# An antibody Fv against UPF0342 protein ABC1519

The target is UPF0342 protein ABC1519 from Shouchella clausii.

Target sequence: MSNAYDKAHELKEALAETQEFKSLYDLHRQIDADDIAKKMLENFRKLQLDLQQKQMQGVQISEEEAQQAQQQFELVSQHELISKLMDAEQRLSVIITDLNKIITEPLERIYGEPPQEQ

Starting Fv, with heavy (H:) and light (L:) chains each numbered sequentially: VH: QVQLQQSGPRLVRPSQTLSLTCAISGDSLNLDKDILSWIRQSPSRGLEWLGRTYYGFNWRNDYAVSVKSRITVNPDTSRNQFTLQLNSVTPEDTALYYCARTEFEVEDGEIVQKHYWGQGTLVTVSS VL: QSALTQPASVSGSPGQSITISCTGTSSDIGSSDEVNWYQQHPDKAPKVLLYEVSKRPSGVSSRFSGSKSGNTASLTISGLQAEDQADYHCSSKTSSGKYVFGGGTKLTVL

All structures and outcomes here are computed rather than measured, so every statement about binding is a prediction.

## The CDR-H3 loop

Round 1 makes H:I111D, and the predicted stability of the complex stays about the same. H:Ile111 lies against target residues Glu20, Arg91 and Ile95 (target residues carry no prefix). Aspartate gives up that packing and brings a negative charge near Glu20. New contacts elsewhere, including a salt bridge from H:Lys33 to Asp98, may offset the cost. The starting Fv remains the working design.

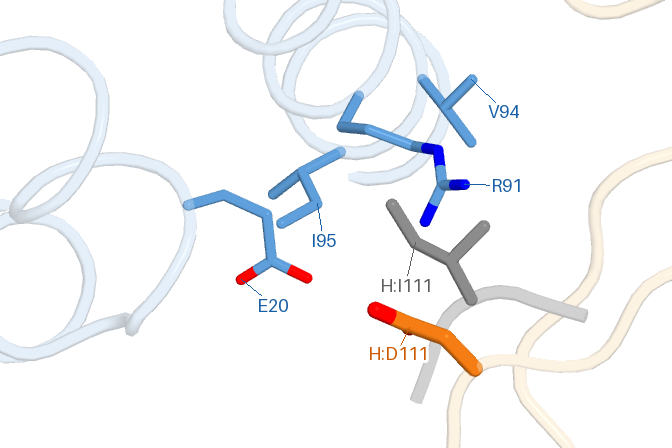
H:I111D beside Glu20, Arg91, Val94 and Ile95, with the old side chain gray, the new one orange and target residues blue. Only one of the repeated predictions is pictured each time, with dashes for its possible hydrogen bonds; the text follows the consensus of the predictions, so the two can differ.

In round 2, H:F104L is predicted to destabilize the complex, though with some doubt, and is not kept. Leucine meets Gln90 and Val94 as the ring does, but its loop neighbors H:Val106 and H:Ile111 lose touch with Ile95 and Glu20, respectively.

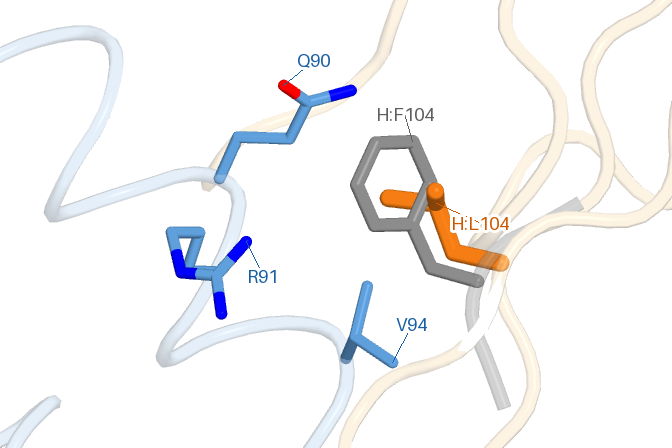
H:F104L with Gln90, Arg91 and Val94 of the target.

Round 3 tries H:V106M, with little predicted effect on stability. Valine touches Ile95 and Asp98, whereas the longer, flexible methionine keeps only the nonpolar Ile95, and Asp98 pairs with H:Lys33. The exchange appears even, and valine stays.

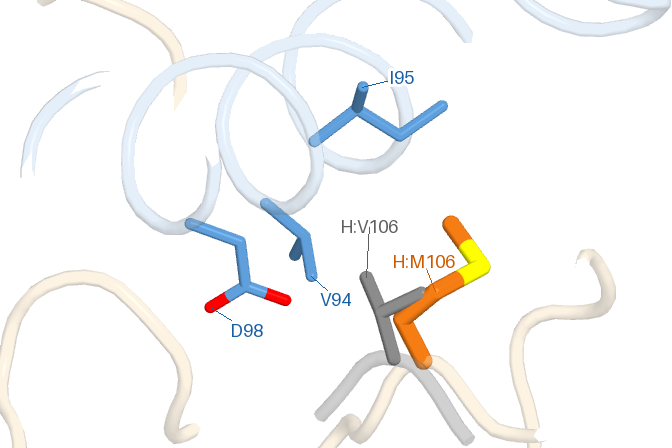
H:V106M with target residues Val94, Ile95 and Asp98.

## CDR-H1 and CDR-L3

The mutation in round 4, H:L31F, is predicted to stabilize the complex and enters the working design. Neither residue at this CDR-H1 position holds a steady contact with the target. In CDR-H2, however, the H:Tyr55 backbone gains a hydrogen bond to Ser93 and H:Phe57 reaches Ile96, while in CDR-H3, H:Val106 lets go of Ile95. The larger ring may act indirectly by settling the loops, but the same gains appear without benefit in rounds 1 and 3, so they do not fully explain the result.

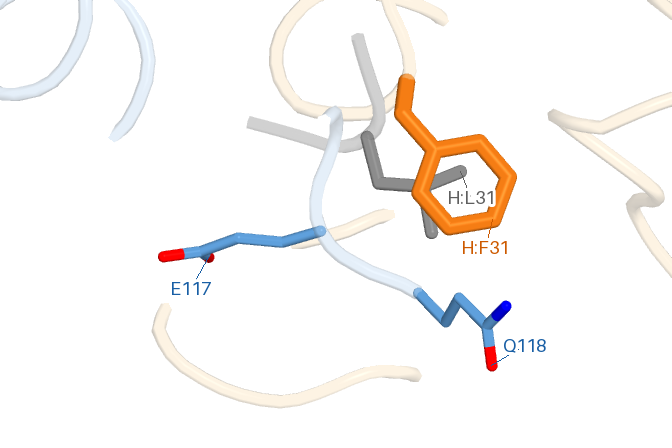
H:L31F, shown with the target's Glu117 and Gln118.

Round 5 introduces L:S96N, which leaves predicted stability essentially unchanged. The CDR-L3 serine rests against Gln78, while asparagine only grazes Ser77, Gln78 and Ser83. Its amide finds no steady hydrogen-bond partner, and the mutation is dropped.

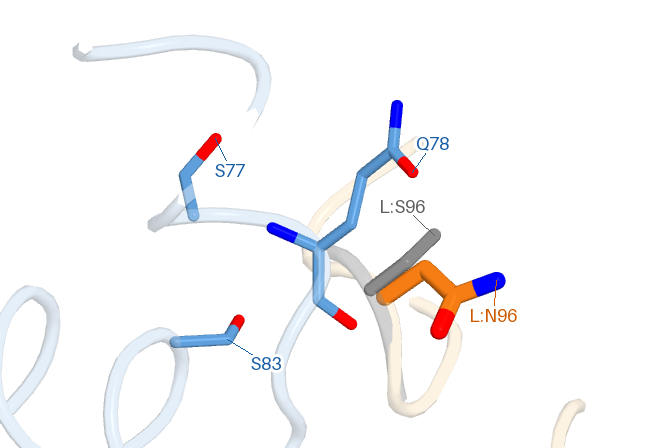
L:S96N near Ser77, Gln78 and Ser83 of the target.

## CDR-H2 and the third loop of each chain

In round 6, H:R60L is predicted to destabilize the complex greatly. The CDR-H2 arginine lies along Phe73, Met86 and Glu89, donates a hydrogen bond to the Met86 backbone and forms a salt bridge with Glu89, although it sits near the like charge of Arg45. Leucine removes that repulsion and fits against Phe44 and Phe73, but cannot make polar bonds. Nonpolar packing alone seems insufficient here, and arginine is retained.

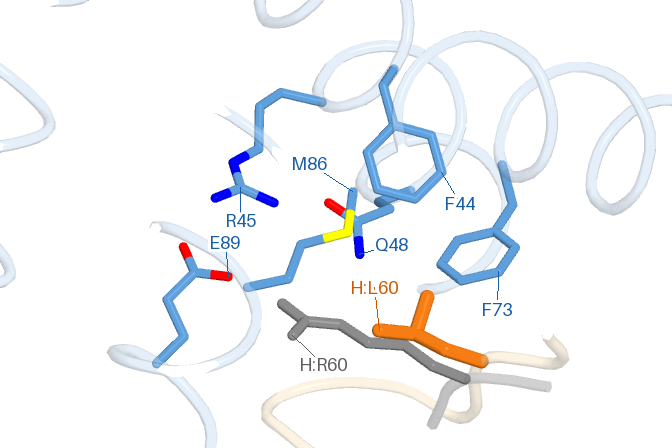
H:R60L among target residues Phe44, Arg45, Phe73, Met86 and Glu89.

Round 7 tests H:F57H, and the prediction is a large destabilization. Phenylalanine covers Glu89, Leu92, Ser93 and Ile96 on successive turns of a target helix. With histidine, the Fv cannot be placed reliably, so there are no new contacts to interpret. A smaller, more polar ring plausibly suits this partly hydrophobic patch poorly. The working design keeps phenylalanine.

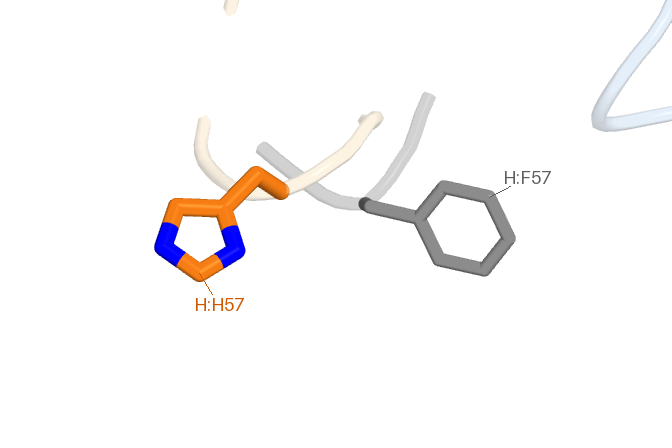
H:F57H, with the old binder laid onto the new pose and no target residue near enough to draw.

L:G97T, in round 8, is predicted to destabilize the complex and is set aside. The backbone of this CDR-L3 glycine hydrogen-bonds to Ser83. Threonine loses the bond and leans on Ser77 instead, while H:Arg60 and H:Asp62 come away from Phe73. Glycine permits close approaches and backbone angles that a branched residue resists, which may be what this loop needs.

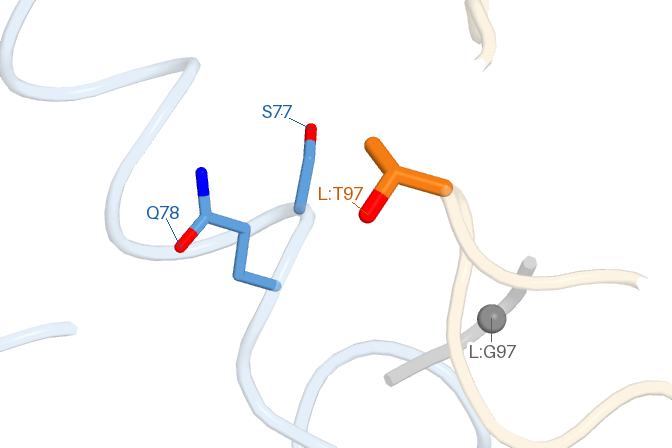
L:G97T with target Ser77 and Gln78, the old binder overlaid on the new pose.

Round 9 makes H:I111L, a mutation predicted to be neutral. Leucine reaches the same Glu20, Arg91, Val94 and Ile95 as isoleucine, suggesting that this surface is indifferent to where the side chain branches. Isoleucine stays.

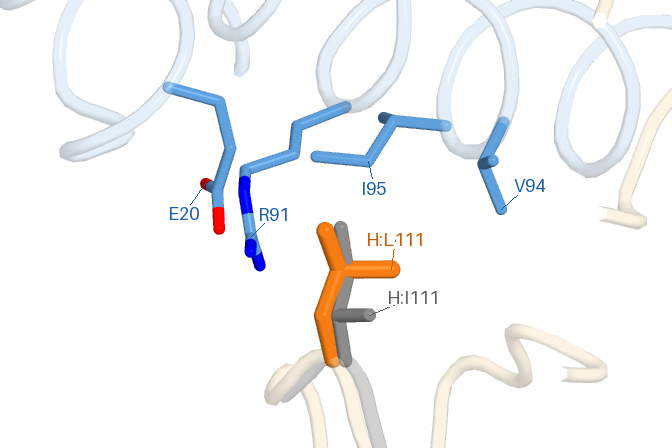
H:I111L against target residues Glu20, Arg91, Val94 and Ile95.

With H:F57L in round 10, the complex is predicted to be far less stable, and the mutation is discarded. Leucine keeps Glu89 and Ser93 but loses the hydrophobic Leu92 and Ile96. The Fv shifts on the target, and H:Tyr55 parts from Ser93. Taken with the histidine result, this suggests that the site needs both the breadth and the nonpolar character of a phenyl ring.

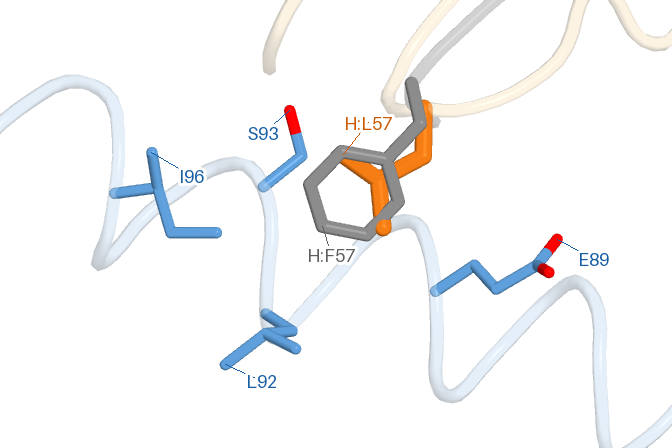
H:F57L with the target's Glu89, Leu92, Ser93 and Ile96.

## CDR-H3 around target Val94

Round 11 applies H:F104L to the working design, which now carries H:Phe31, and it is predicted to destabilize the complex. Leucine again touches Gln90 and Val94. The losses lie elsewhere: H:Lys33 leaves Thr97, H:Phe57 leaves Ile96, and the bond from H:Tyr55 to Ser93 disappears. Leucine may alter how the other loops sit on the helix, and it is not adopted.

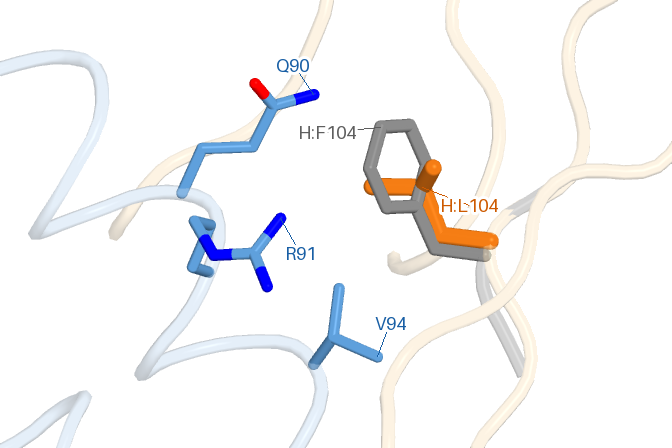
H:F104L beside target residues Gln90, Arg91 and Val94.

In round 12, H:F104Q makes no clear difference to predicted stability and is not carried forward. Glutamine retains only the Val94 contact, and the salt bridge from L:Glu52 to Arg91 is lost, while CDR-H1 gains hydrogen bonds to Gln116. An aromatic ring thus seems dispensable here. The local contacts do not explain why glutamine fares better than leucine.

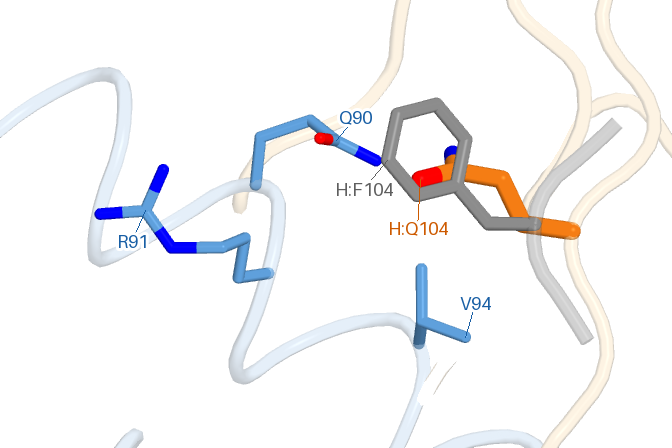
H:F104Q with the target's Gln90, Arg91 and Val94.

Round 13 brings H:V106Y, predicted neither to stabilize nor to destabilize the complex. Tyrosine trades valine's contact with Asp98 for Ile95, while H:Ile111 loses Val94 and Ile95. The large ring appears to take over surface that its neighbor already covers, and valine remains.

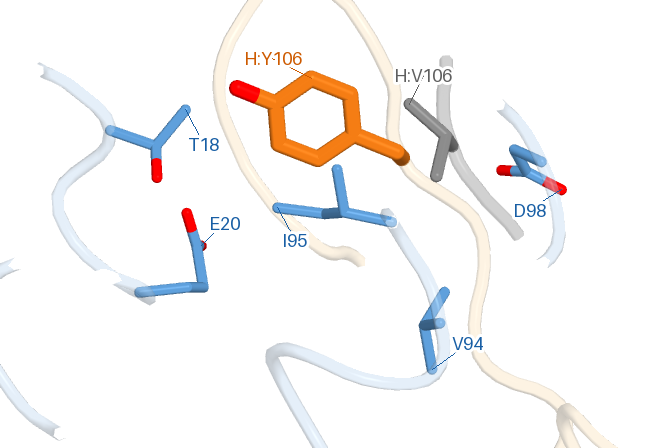
H:V106Y near target residues Glu20, Val94, Ile95 and Asp98.

## The heavy chain near target Gln48 and Arg91

H:R60Y, in round 14, is predicted to stabilize the complex slightly and joins the working design. Arginine's bonds to Met86 and Glu89 go, as does its repulsion with Arg45. Tyrosine sets its ring against Phe44 and Phe73 and hydrogen-bonds to Arg45 and Gln48. Leucine reaches the same phenylalanines yet fares badly, so the likely requirement is packing combined with polar bonding, which arginine and tyrosine meet in different ways.

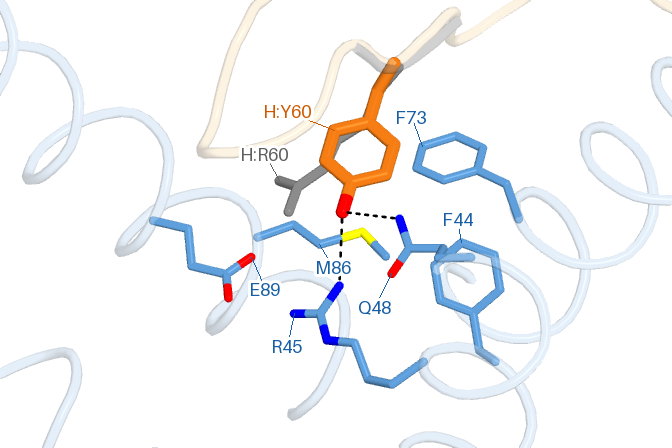
H:R60Y among the target's Phe44, Arg45, Gln48, Phe73, Met86 and Glu89.

Round 15 combines H:N58F with H:I111L, and the pair is predicted to destabilize the complex severely. H:Asn58 in CDR-H2 only skims Gln48 and Gln52, whereas phenylalanine presses against Arg45 and Gln48. H:Leu111 keeps isoleucine's partners except Ile95, and H:Lys33 loses Thr97 and Asp98. Because H:I111L alone is neutral in round 9, on an earlier design, suspicion falls on the new ring, which may crowd the polar partners of H:Tyr60. Neither mutation is kept.

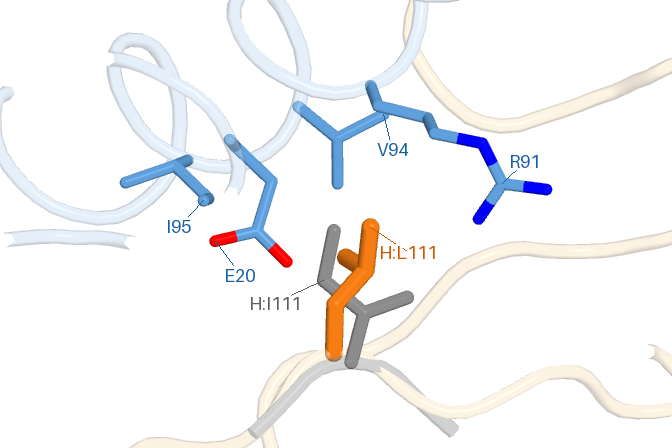
H:I111L with Glu20, Arg91, Val94 and Ile95 of the target.

## CDR-H1 and the edges of the interface

Round 16 pairs H:N30T with H:I35T, which together are predicted to stabilize the complex slightly, and both pass into the working design. H:Asn30 has no steady partner, while threonine there touches Gln116 in the target's tail. H:Ile35 merely brushes Gln90, while threonine, similarly branched but bearing a hydroxyl, hydrogen-bonds to it. H:Tyr60 loses its bond to Arg45. Either mutation could supply the benefit.

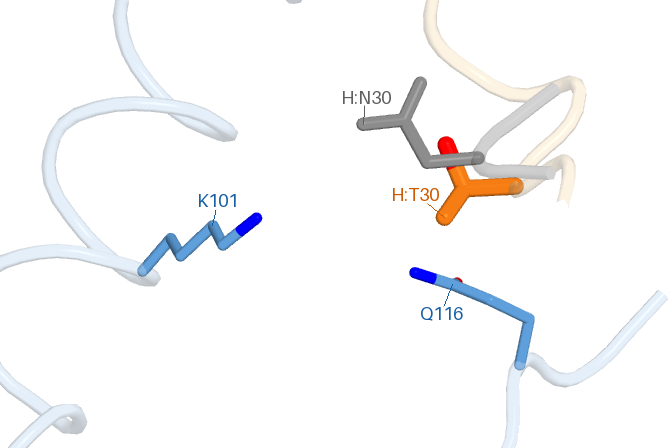
H:N30T with target residues Lys101 and Gln116.

In round 17, H:V106H and L:S95N together leave predicted stability about where it is. Histidine behaves much as tyrosine does, exchanging Asp98 for Ile95 as H:Ile111 loses Val94 and Ile95. In CDR-L3, asparagine preserves serine's contact with Glu80. The working design takes up neither.

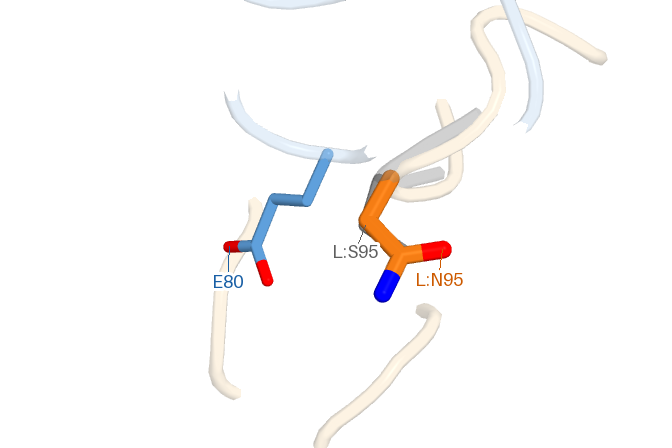
L:S95N beside the target's Glu80.

Round 18 tests L:S95G, which is predicted to destabilize the complex. Serine rests on Glu80, but glycine has only glancing contact with Glu80 and Ser83, and the bond from H:Tyr55 to Ser93 is also lost. Removing the side chain probably costs packing and may loosen the loop. Serine is retained.

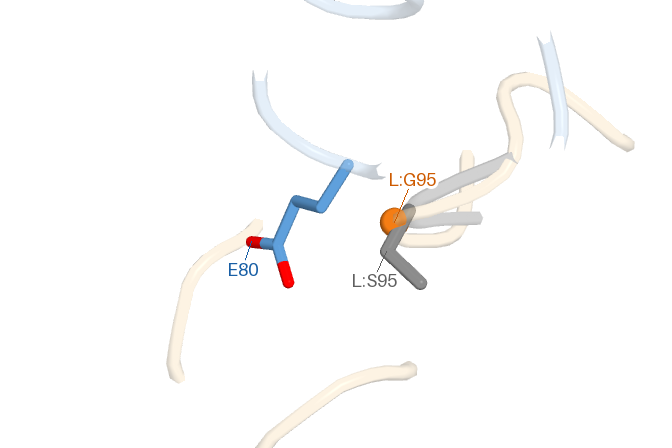
L:S95G with Glu80 of the target.

For H:T30F in round 19, the prediction is no appreciable change in stability. The ring lies against Lys101 instead of Gln116, which H:Phe31 picks up, while H:Asp32 comes near the like charge of Glu117. Contacts seem to be redistributed without net gain, and threonine stays.

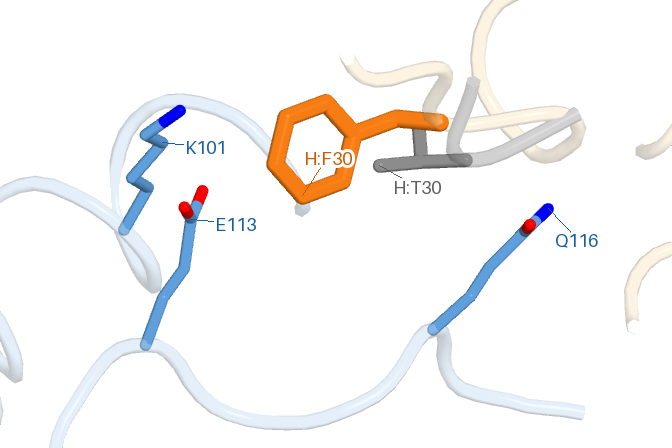
H:T30F near target residues Lys101, Glu113 and Gln116.

## The interface as a whole

The best design carries H:N30T, H:L31F, H:I35T and H:R60Y, which together are predicted to stabilize the complex greatly relative to the starting Fv. Its interface is modeled with confidence.

Final Fv: VH: QVQLQQSGPRLVRPSQTLSLTCAISGDSLTFDKDTLSWIRQSPSRGLEWLGRTYYGFNWYNDYAVSVKSRITVNPDTSRNQFTLQLNSVTPEDTALYYCARTEFEVEDGEIVQKHYWGQGTLVTVSS VL: QSALTQPASVSGSPGQSITISCTGTSSDIGSSDEVNWYQQHPDKAPKVLLYEVSKRPSGVSSRFSGSKSGNTASLTISGLQAEDQADYHCSSKTSSGKYVFGGGTKLTVL

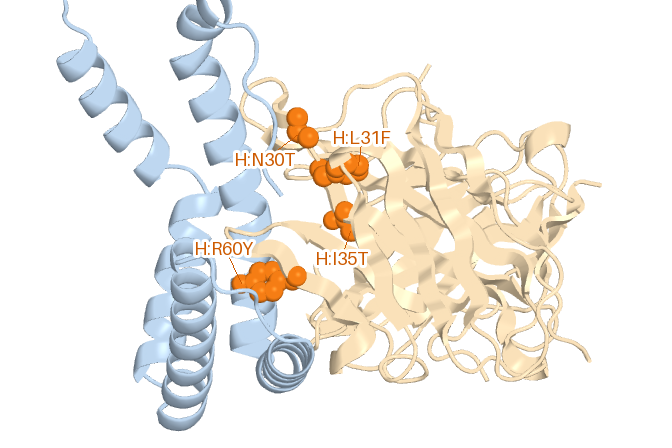
The final complex, with the target pale blue, the binder pale orange and side chains that differ from the start as orange spheres.

The predictions favor a binder anchored through CDR-H2. H:Phe57 supplies a broad nonpolar ring over Leu92 and Ile96. Position H:60 does best with a side chain that both packs and hydrogen-bonds, and tyrosine, against Phe44, Phe73 and Gln48, is slightly ahead of arginine. In CDR-H1, phenylalanine is favored at H:31 despite having no steady target contact, as are threonines at H:30 and H:35 taken together. CDR-L3 fares best with L:Gly97 bonded through its backbone to Ser83 and a small polar side chain at L:95 against Glu80.

CDR-H3 is more permissive: H:106 and H:111 accept varied side chains without predicted gain, and H:104 accepts phenylalanine or glutamine. The predictions argue against leucine at H:57, H:60 or H:104, histidine at H:57, threonine at L:97, glycine at L:95 and, less certainly, a bulky ring at H:58.